# Minibinder mutations against a LuxR C-terminal-related regulator

The target is a LuxR C-terminal-related transcriptional regulator from Actinomycetes.

Target sequence: MLDALLSNIRKPPSALLDNLSAQDLQLWTLLATGMETGDIAHRMLVSERTAKRMVAALLHKLGVSNRIAAAALAGRYRLLDDVAEPGRIS

Starting binder: SPESEAEAEAGLAEIKEILSGKSEKTQKDLEKASATFKREKTWEAANGVIDVVFDVVDDESAHVEAYGQLLNASPSEGIAALADFAREQLQ

Co-folded model of the target and the binder:
């Protein structure tokens, strides 16, 4: 029985996921890959001012105060299992 | 409501005073966003004012804390809260 191994799998609280839109999840993924605000703005077709506000709103919904903590949460919940890690070459 | 709209107009005036020492571009952007909000009174218009203030107070942790005070507010109540934020950060 692999119960001990399964105890290391973390699931996000359902209340958290219920409050996140598809756009929120996209933004969270971009932050978790280390994308800078200017590149986020370009990807999402908004100004940098708007991107900063969108990031702040997402961070508030996640209960964290900065994007580094948001990236850590993404790792805990395995939100990036299907995406290549930026800057992880050699 | 008329009461929250009066608070928002006072808030916009306070933000204008607080930002009066900033660049001409910042003051012009604020006047444009403020006029749009006074006309429309929507969250989309309020976001224009928020964006100018957040550009001046360029601190991610402060933005997150401020956004928590905007949660579940009407657009007018949000502008009033934004004025408090600007005063706390810039005065």
């Amino acid at each position: 029985m692999l119960d001990a191994l399964l105890s290391n799998i973390r699931k996000p609280p359902s209340a958290l996921l219920d409050n996140l839109s598809a756009q929120d999840l996209q933004l969270w993924t971009l932050l978790a890959t280390g994308m800078e605000t200017g590149d986020i703005a370009h990807r999402m077709l908004v100004s940098e001012r708007t991107a900063k506000r969108m990031v702040a709103a997402l961070l508030h919904k996640l209960g964290v105060s900065n994007r580094i903590a948001a990236a850590a949460l993404a790792g805990r919940y395995r939100l990036l299992d299907d995406v290549a890690e930026p800057g992880r070459i050699s | 409501s008329p009461e929250s709209e009066a608070e928002a107009e006072a808030g916009l005036a306070e933000i204008k005073e607080i930002l009066s020492g900033k660049s001409e571009k910042t003051q012009k952007d604020l006047e444009k966003a403020s006029a749009t909000f006074k006309r429309e009174k929507t969250w989309e218009a309020a976001n224009g004012v928020i964006d100018v203030v957040f550009d001046v107070v360029d601190d991610e942790s402060a933005h997150v804390e401020a956004y928590g005070q905007l949660l579940n507010a009407s657009p007018s109540e949000g502008i009033a809260a934004l004025a408090d934020f600007a005063r706390e950060q810039l005065q």

All structures and binding outcomes here are computed predictions, with no affinity measurements behind them.

## 1. Variant p.Ile50Leu, p.Val64Pro

The binder is altered by p.Ile50Leu and p.Val64Pro. Its predicted grip loosens greatly, and no reliable pose emerges. In the starting design, Ile50 (helix 3) rests against target Arg53, and Val64 (helix 4) against target Ala56, Leu59, His60 and Ser65. Proline may distort helix 4, though its effect cannot be separated from leucine's.

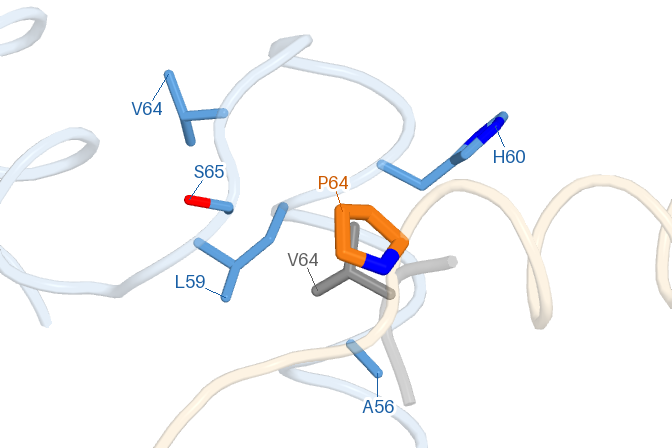
p.Val64Pro overlaid on the earlier pose, with the old side chain gray, the new one orange, and target Ala56, Leu59, His60, Val64 and Ser65 blue. In every panel, a dashed line is a polar contact in that particular model; the text counts only contacts that most of the models share.

## 2. Variant p.Ile50Val, p.Asp58Thr

Predicted binding after p.Ile50Val and p.Asp58Thr is sharply reduced, and placement becomes uncertain. Valine offers target Arg53 less nonpolar surface, and neutral threonine cannot reproduce the salt bridge from the binder's loop residue Asp58 to target Lys52. Either loss could matter.

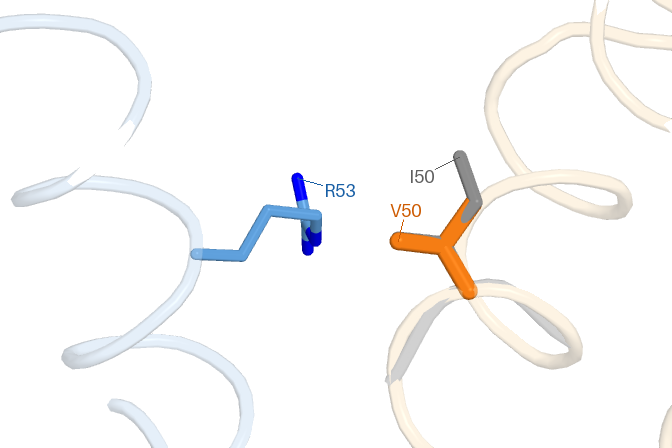
p.Ile50Val overlaid on the earlier pose, beside target Arg53.

## 3. Variant p.Lys32Ala, p.Ser61Glu

For p.Lys32Ala with p.Ser61Glu, predicted affinity improves on the starting design. Binder position 32 (helix 2) has no stable target contact before or after. In helix 4, Ser61's hydrogen bond to the backbone of target Ser65 gives way to Glu61 packing against that residue, and binder Leu71 gains contact with target His60. Glutamate may suit this basic target surface, but neither mutation is tested alone. Both are carried forward.

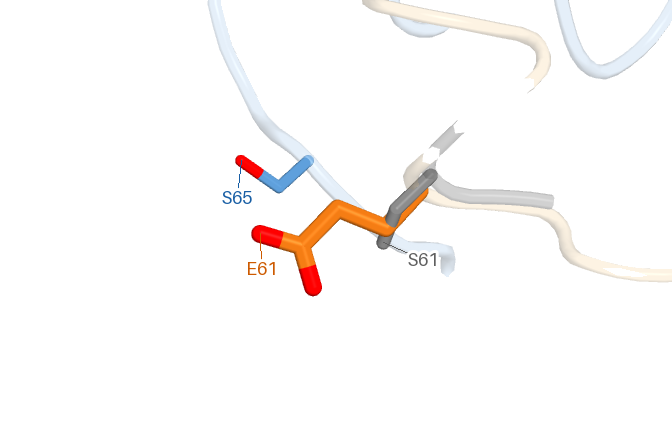
p.Ser61Glu beside target Ser65.

## 4. Variant p.Asp58Trp, p.Glu61Leu

The pair p.Asp58Trp and p.Glu61Leu gives a much worse predicted binder than variant 3, without a dependable pose. Hydrophobic side chains replace two acids, one paired with target Lys52 and one lying against target Ser65. They probably match this polar surface poorly.

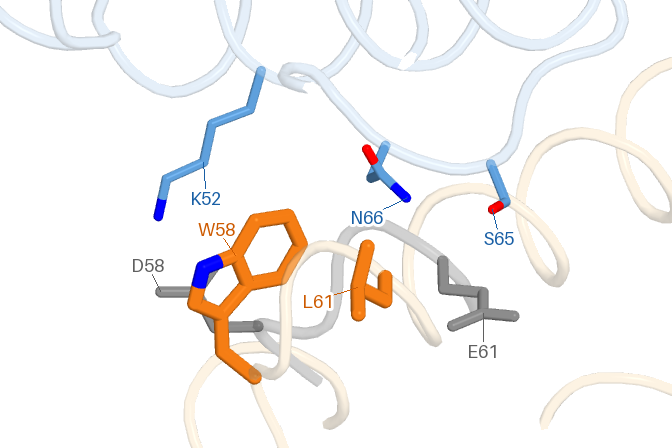
p.Glu61Leu and p.Asp58Trp with target Lys52, Ser65 and Asn66.

## 5. Variant p.Asp55Trp, p.Asp58Gln, p.Val64Trp

The variant with p.Asp55Trp, p.Asp58Gln and p.Val64Trp is predicted to bind far worse than the best design so far, and cannot be placed reliably. Binder Asp55 (helix 3) forms salt bridges with target Arg49 and Lys52, and Asp58 shares the lysine. Both charges disappear, while tryptophan may be too large for the binder valine's place against target Leu59, His60 and Ser65.

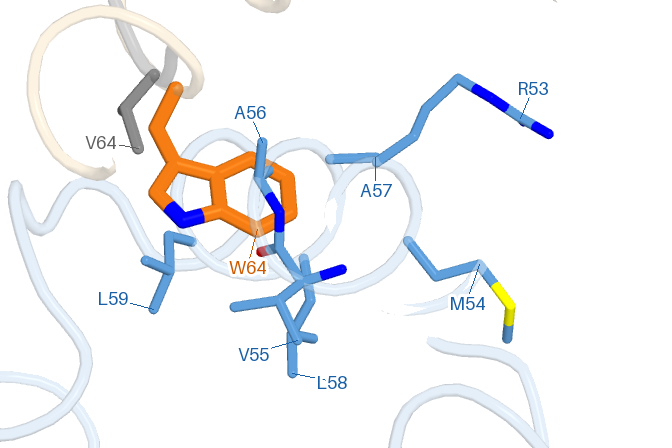
p.Val64Trp overlaid on the earlier pose, with target residues Arg53 through Leu59.

## 6. Variant p.Glu17Arg, p.Leu70Ile

The modelled complex with p.Glu17Arg and p.Leu70Ile is tighter than that of variant 3. Neither binder position, in helices 1 and 4 respectively, contacts the target consistently before or after, and binder Leu71 loses its packing against target His60. The contacts do not explain the gain. Both mutations are kept.

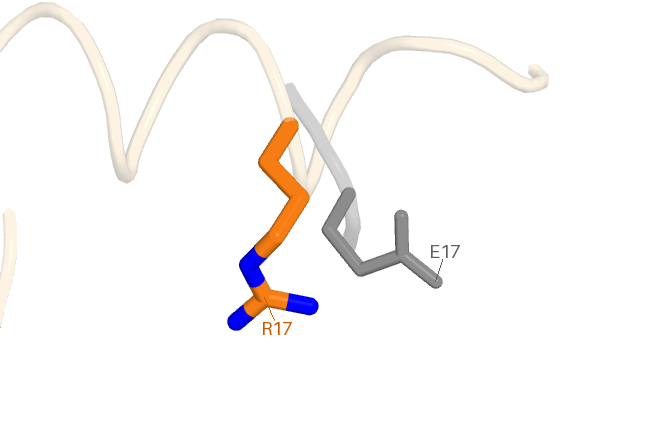
p.Glu17Arg, with no target residue near enough to draw.

## 7. Variant p.Val52Trp, p.Tyr67His, p.Gly68His

The binder receives p.Val52Trp, p.Tyr67His and p.Gly68His. Its predicted hold is weaker than variant 6's. In helix 3, Trp52 lies against target Arg49, which valine only grazed. In helix 4, His67 keeps tyrosine's contacts with target Ala57 and His60 but trades Arg53 for Ala56, and His68 adds a hydrogen bond to target His60.

However, binder Asp29 (helix 2) loses its salt bridge to Arg49, even as binder Lys25 is relieved of that like-charged neighbour. The new contacts may not make up for the lost ones.

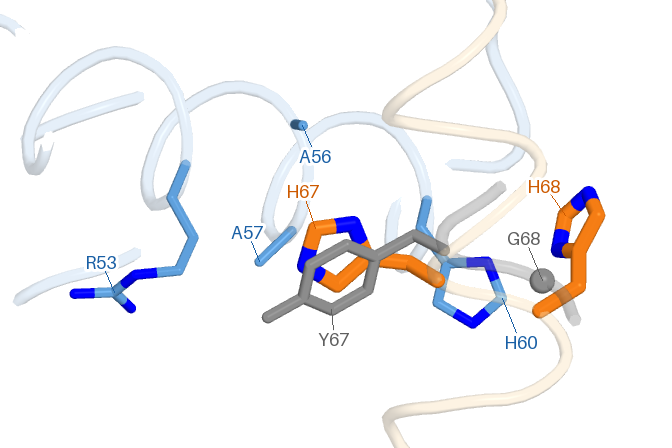
p.Tyr67His and p.Gly68His with target Arg53, Ala56, Ala57 and His60.

## 8. Variant p.Asn47Lys, p.Asp58Tyr, p.Glu61Lys

After p.Asn47Lys, p.Asp58Tyr and p.Glu61Lys, computed binding falls steeply and the pose is unresolved. One lysine replaces Asn47 (helix 3), which lies against target Arg53. The other replaces Glu61, which in the best design so far also hydrogen-bonds to target Asn66. With Asp58's bridge to target Lys52 gone too, the binder's face is more positive and is probably repelled.

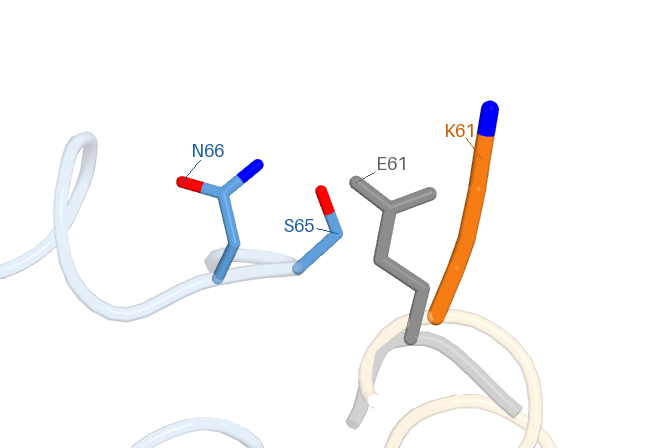
p.Glu61Lys overlaid on the earlier pose, near target Ser65 and Asn66.

## 9. Variant p.Ile50Glu, p.Tyr67Ser

Predicted affinity with p.Ile50Glu and p.Tyr67Ser declines far below the best design so far, leaving no trustworthy pose. Both original binder residues press against target Arg53, and the tyrosine also covers target Ala57 and His60. Glutamate could in principle pair with arginine, but the loss of nonpolar packing may outweigh that.

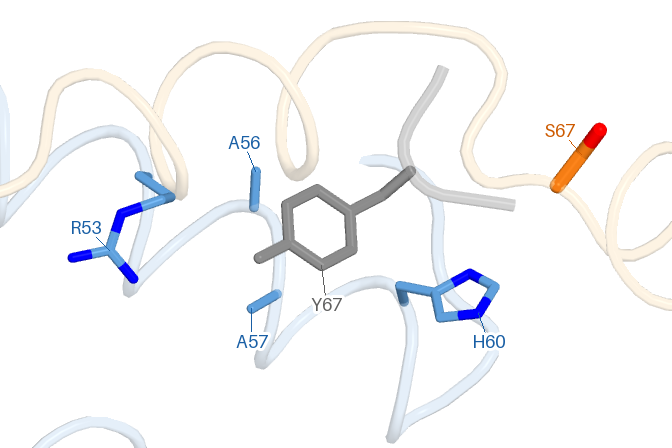
p.Tyr67Ser overlaid on the earlier pose, with target Arg53, Ala56, Ala57 and His60.

## 10. Variant p.Leu71Ser, p.Asn72Ser, p.Gln89Lys

Together, p.Leu71Ser, p.Asn72Ser and p.Gln89Lys give a better predicted binder than variant 6. Leu71 (helix 4) only brushes target His60, and its replacement makes no lasting contact. Binder positions 72 (helix 4) and 89 (helix 5) have none before or after, and binder Val64 loses contact with target Ser65. Nothing in these contacts accounts for the improvement. All three mutations are carried forward.

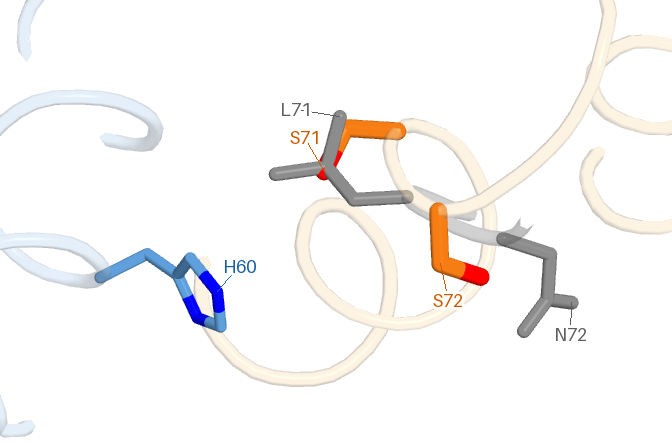
p.Leu71Ser and p.Asn72Ser with target His60.

## 11. Variant p.Asp29Asn, p.Ile50Val

Against variant 10, binding with p.Asp29Asn and p.Ile50Val is predicted to be far worse. Binder Val50 still meets target Arg53, but neutral Asn29 loses aspartate's salt bridge and most of its contact with target Arg49. Binder Asp55 also loses its bridge to target Lys52. Weaker charge pairing is a plausible cause, although the shorter valine may contribute.

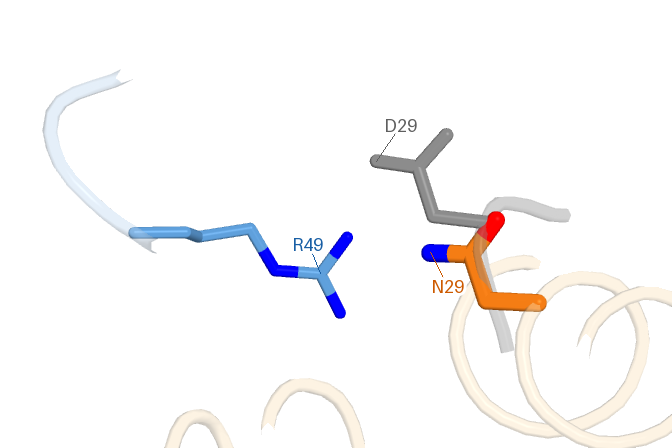
p.Asp29Asn beside target Arg49.

## 12. Variant p.Asp55Asn, p.Tyr67Phe

The complex with p.Asp55Asn and p.Tyr67Phe is predicted to be much looser than with the best design so far, and its geometry is uncertain. Asparagine cannot form aspartate's salt bridges to target Arg49 and Lys52. Phenylalanine retains the ring that lay against target Arg53 and Ala57, lacking only the hydroxyl. The lost charge is therefore the likelier cause, though it is not isolated.

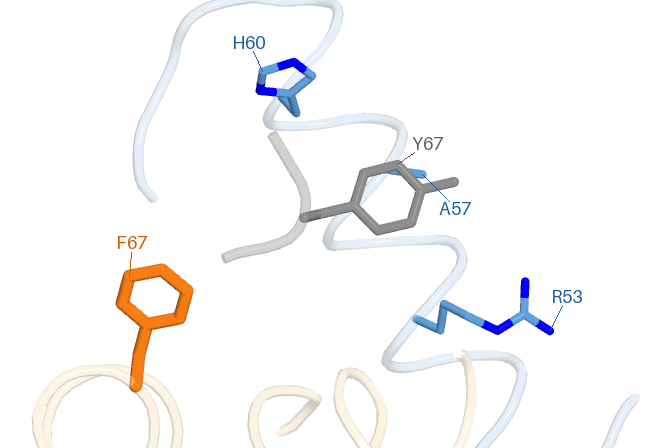
p.Tyr67Phe overlaid on the earlier pose, with target Arg53, Ala57 and His60.

## 13. Variant p.Ile50Leu, p.Phe54Tyr, p.Glu60Leu

The binder is altered by p.Ile50Leu, p.Phe54Tyr and p.Glu60Leu. Its modelled grip slackens greatly. Both helix 3 replacements preserve packing against target Arg53. In helix 4, Glu60 forms a salt bridge with target Arg67 and a hydrogen bond to its backbone; Leu60 makes neither, only packing against target Val55, Ala56, Leu59 and Arg67. Binder Glu61 also loses its bond to target Asn66, and binder Tyr67 its contact with Arg53. Nonpolar contact appears a poor substitute for these polar links.

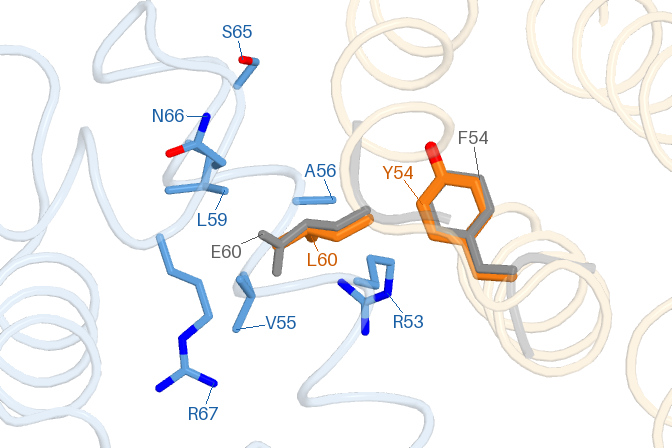
p.Glu60Leu and p.Phe54Tyr with target Arg53, Val55, Ala56, Leu59, Ser65, Asn66 and Arg67.

## 14. Variant p.Asp51Trp, p.Glu60Gln

Expected binding after p.Asp51Trp and p.Glu60Gln is greatly reduced, with no credible pose. Binder Asp51 (helix 3) lies against target Arg49, hydrogen-bonds to Thr50 and forms a salt bridge with Arg53. Bulky tryptophan probably disrupts this network, while glutamine removes the charge that pairs with target Arg67.

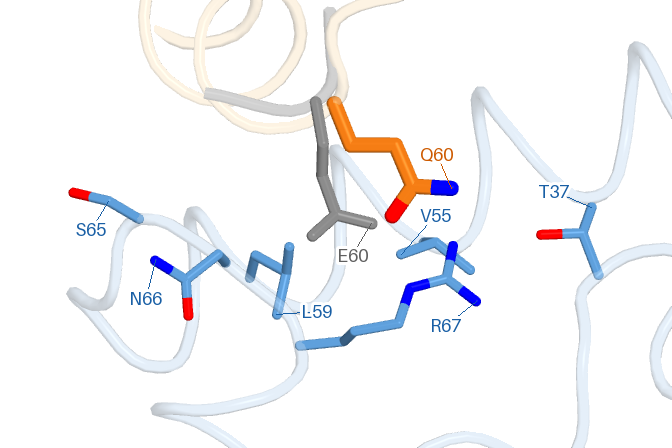
p.Glu60Gln overlaid on the earlier pose, with target Thr37, Val55, Leu59, Ser65, Asn66 and Arg67.

## 15. Variant p.Asp51Glu, p.Asp55Glu

With p.Asp51Glu and p.Asp55Glu, predicted affinity drops far below the best design so far. The binder adopts a different pose. Its Glu51 contacts target Val46 and hydrogen-bonds to Ser47 and Thr50, while its Glu55 has no persistent partner. The aspartates' bridges to target Arg49, Lys52 and Arg53 all vanish. Since charge is unchanged, side-chain length seems to matter at one or both positions.

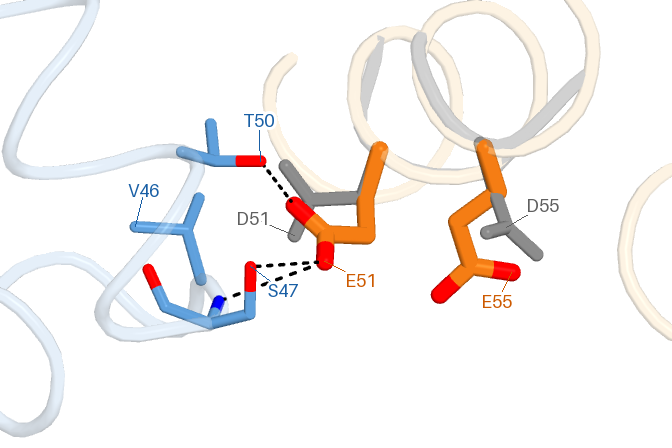
p.Asp51Glu and p.Asp55Glu, with the old binder overlaid on the new pose, near target Val46, Ser47 and Thr50.

## 16. Variant p.Asp55Ser, p.Glu60Asn

Combining p.Asp55Ser and p.Glu60Asn gives a far worse predicted binder, with no settled pose. Both replacements are polar but shorter and neutral, so neither can sustain the salt bridges to target Arg49, Lys52 and Arg67. Polarity alone appears insufficient.

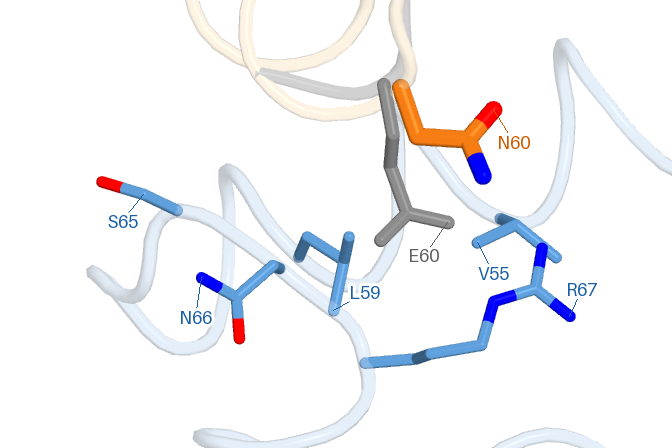
p.Glu60Asn overlaid on the earlier pose, with target Val55, Leu59, Ser65, Asn66 and Arg67.

## Final design and target preferences

Variant 10 is the best overall, with a confidently modelled interface and far better predicted binding than the starting design. It carries p.Glu17Arg, p.Lys32Ala, p.Ser61Glu, p.Leu70Ile, p.Leu71Ser, p.Asn72Ser and p.Gln89Lys, of which only Glu61 steadily contacts the target.

Final binder: SPESEAEAEAGLAEIKRILSGKSEKTQKDLEAASATFKREKTWEAANGVIDVVFDVVDDEEAHVEAYGQISSASPSEGIAALADFAREKLQ

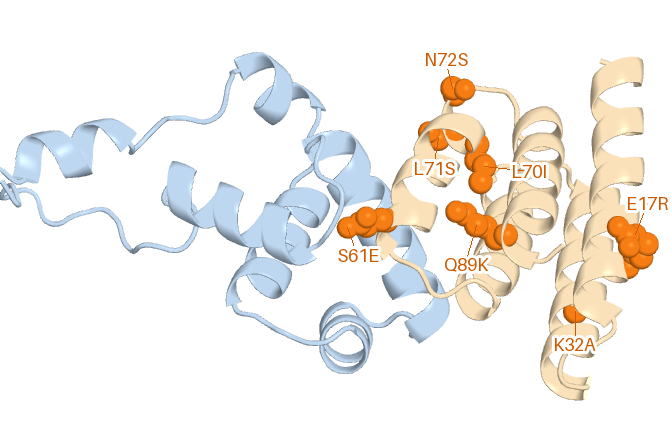
The final complex, with the target pale blue, the binder pale orange and side chains that differ from the start as orange spheres.

Because every variant combines mutations, preferences at single positions are inferred. The predictions favor an acidic binder face: Asp29 and Asp55 for target Arg49, Asp55 and Asp58 for target Lys52, Asp51 for target Thr50 and Arg53, and Glu60 for target Arg67. Binder Glu61 suits the target's Ser65–Asn66 loop.

They also favor retaining the neighbouring packing: binder Asn47, Ile50 and Phe54 against target Arg53, a compact Val64 against target Leu59 and His60, and an aromatic Tyr67 against target Arg53 and Ala57. Changes to avoid are neutralizing or reversing the interface acids, lengthening Asp51 and Asp55 together, reshaping Ile50, and placing proline or tryptophan at binder position 64.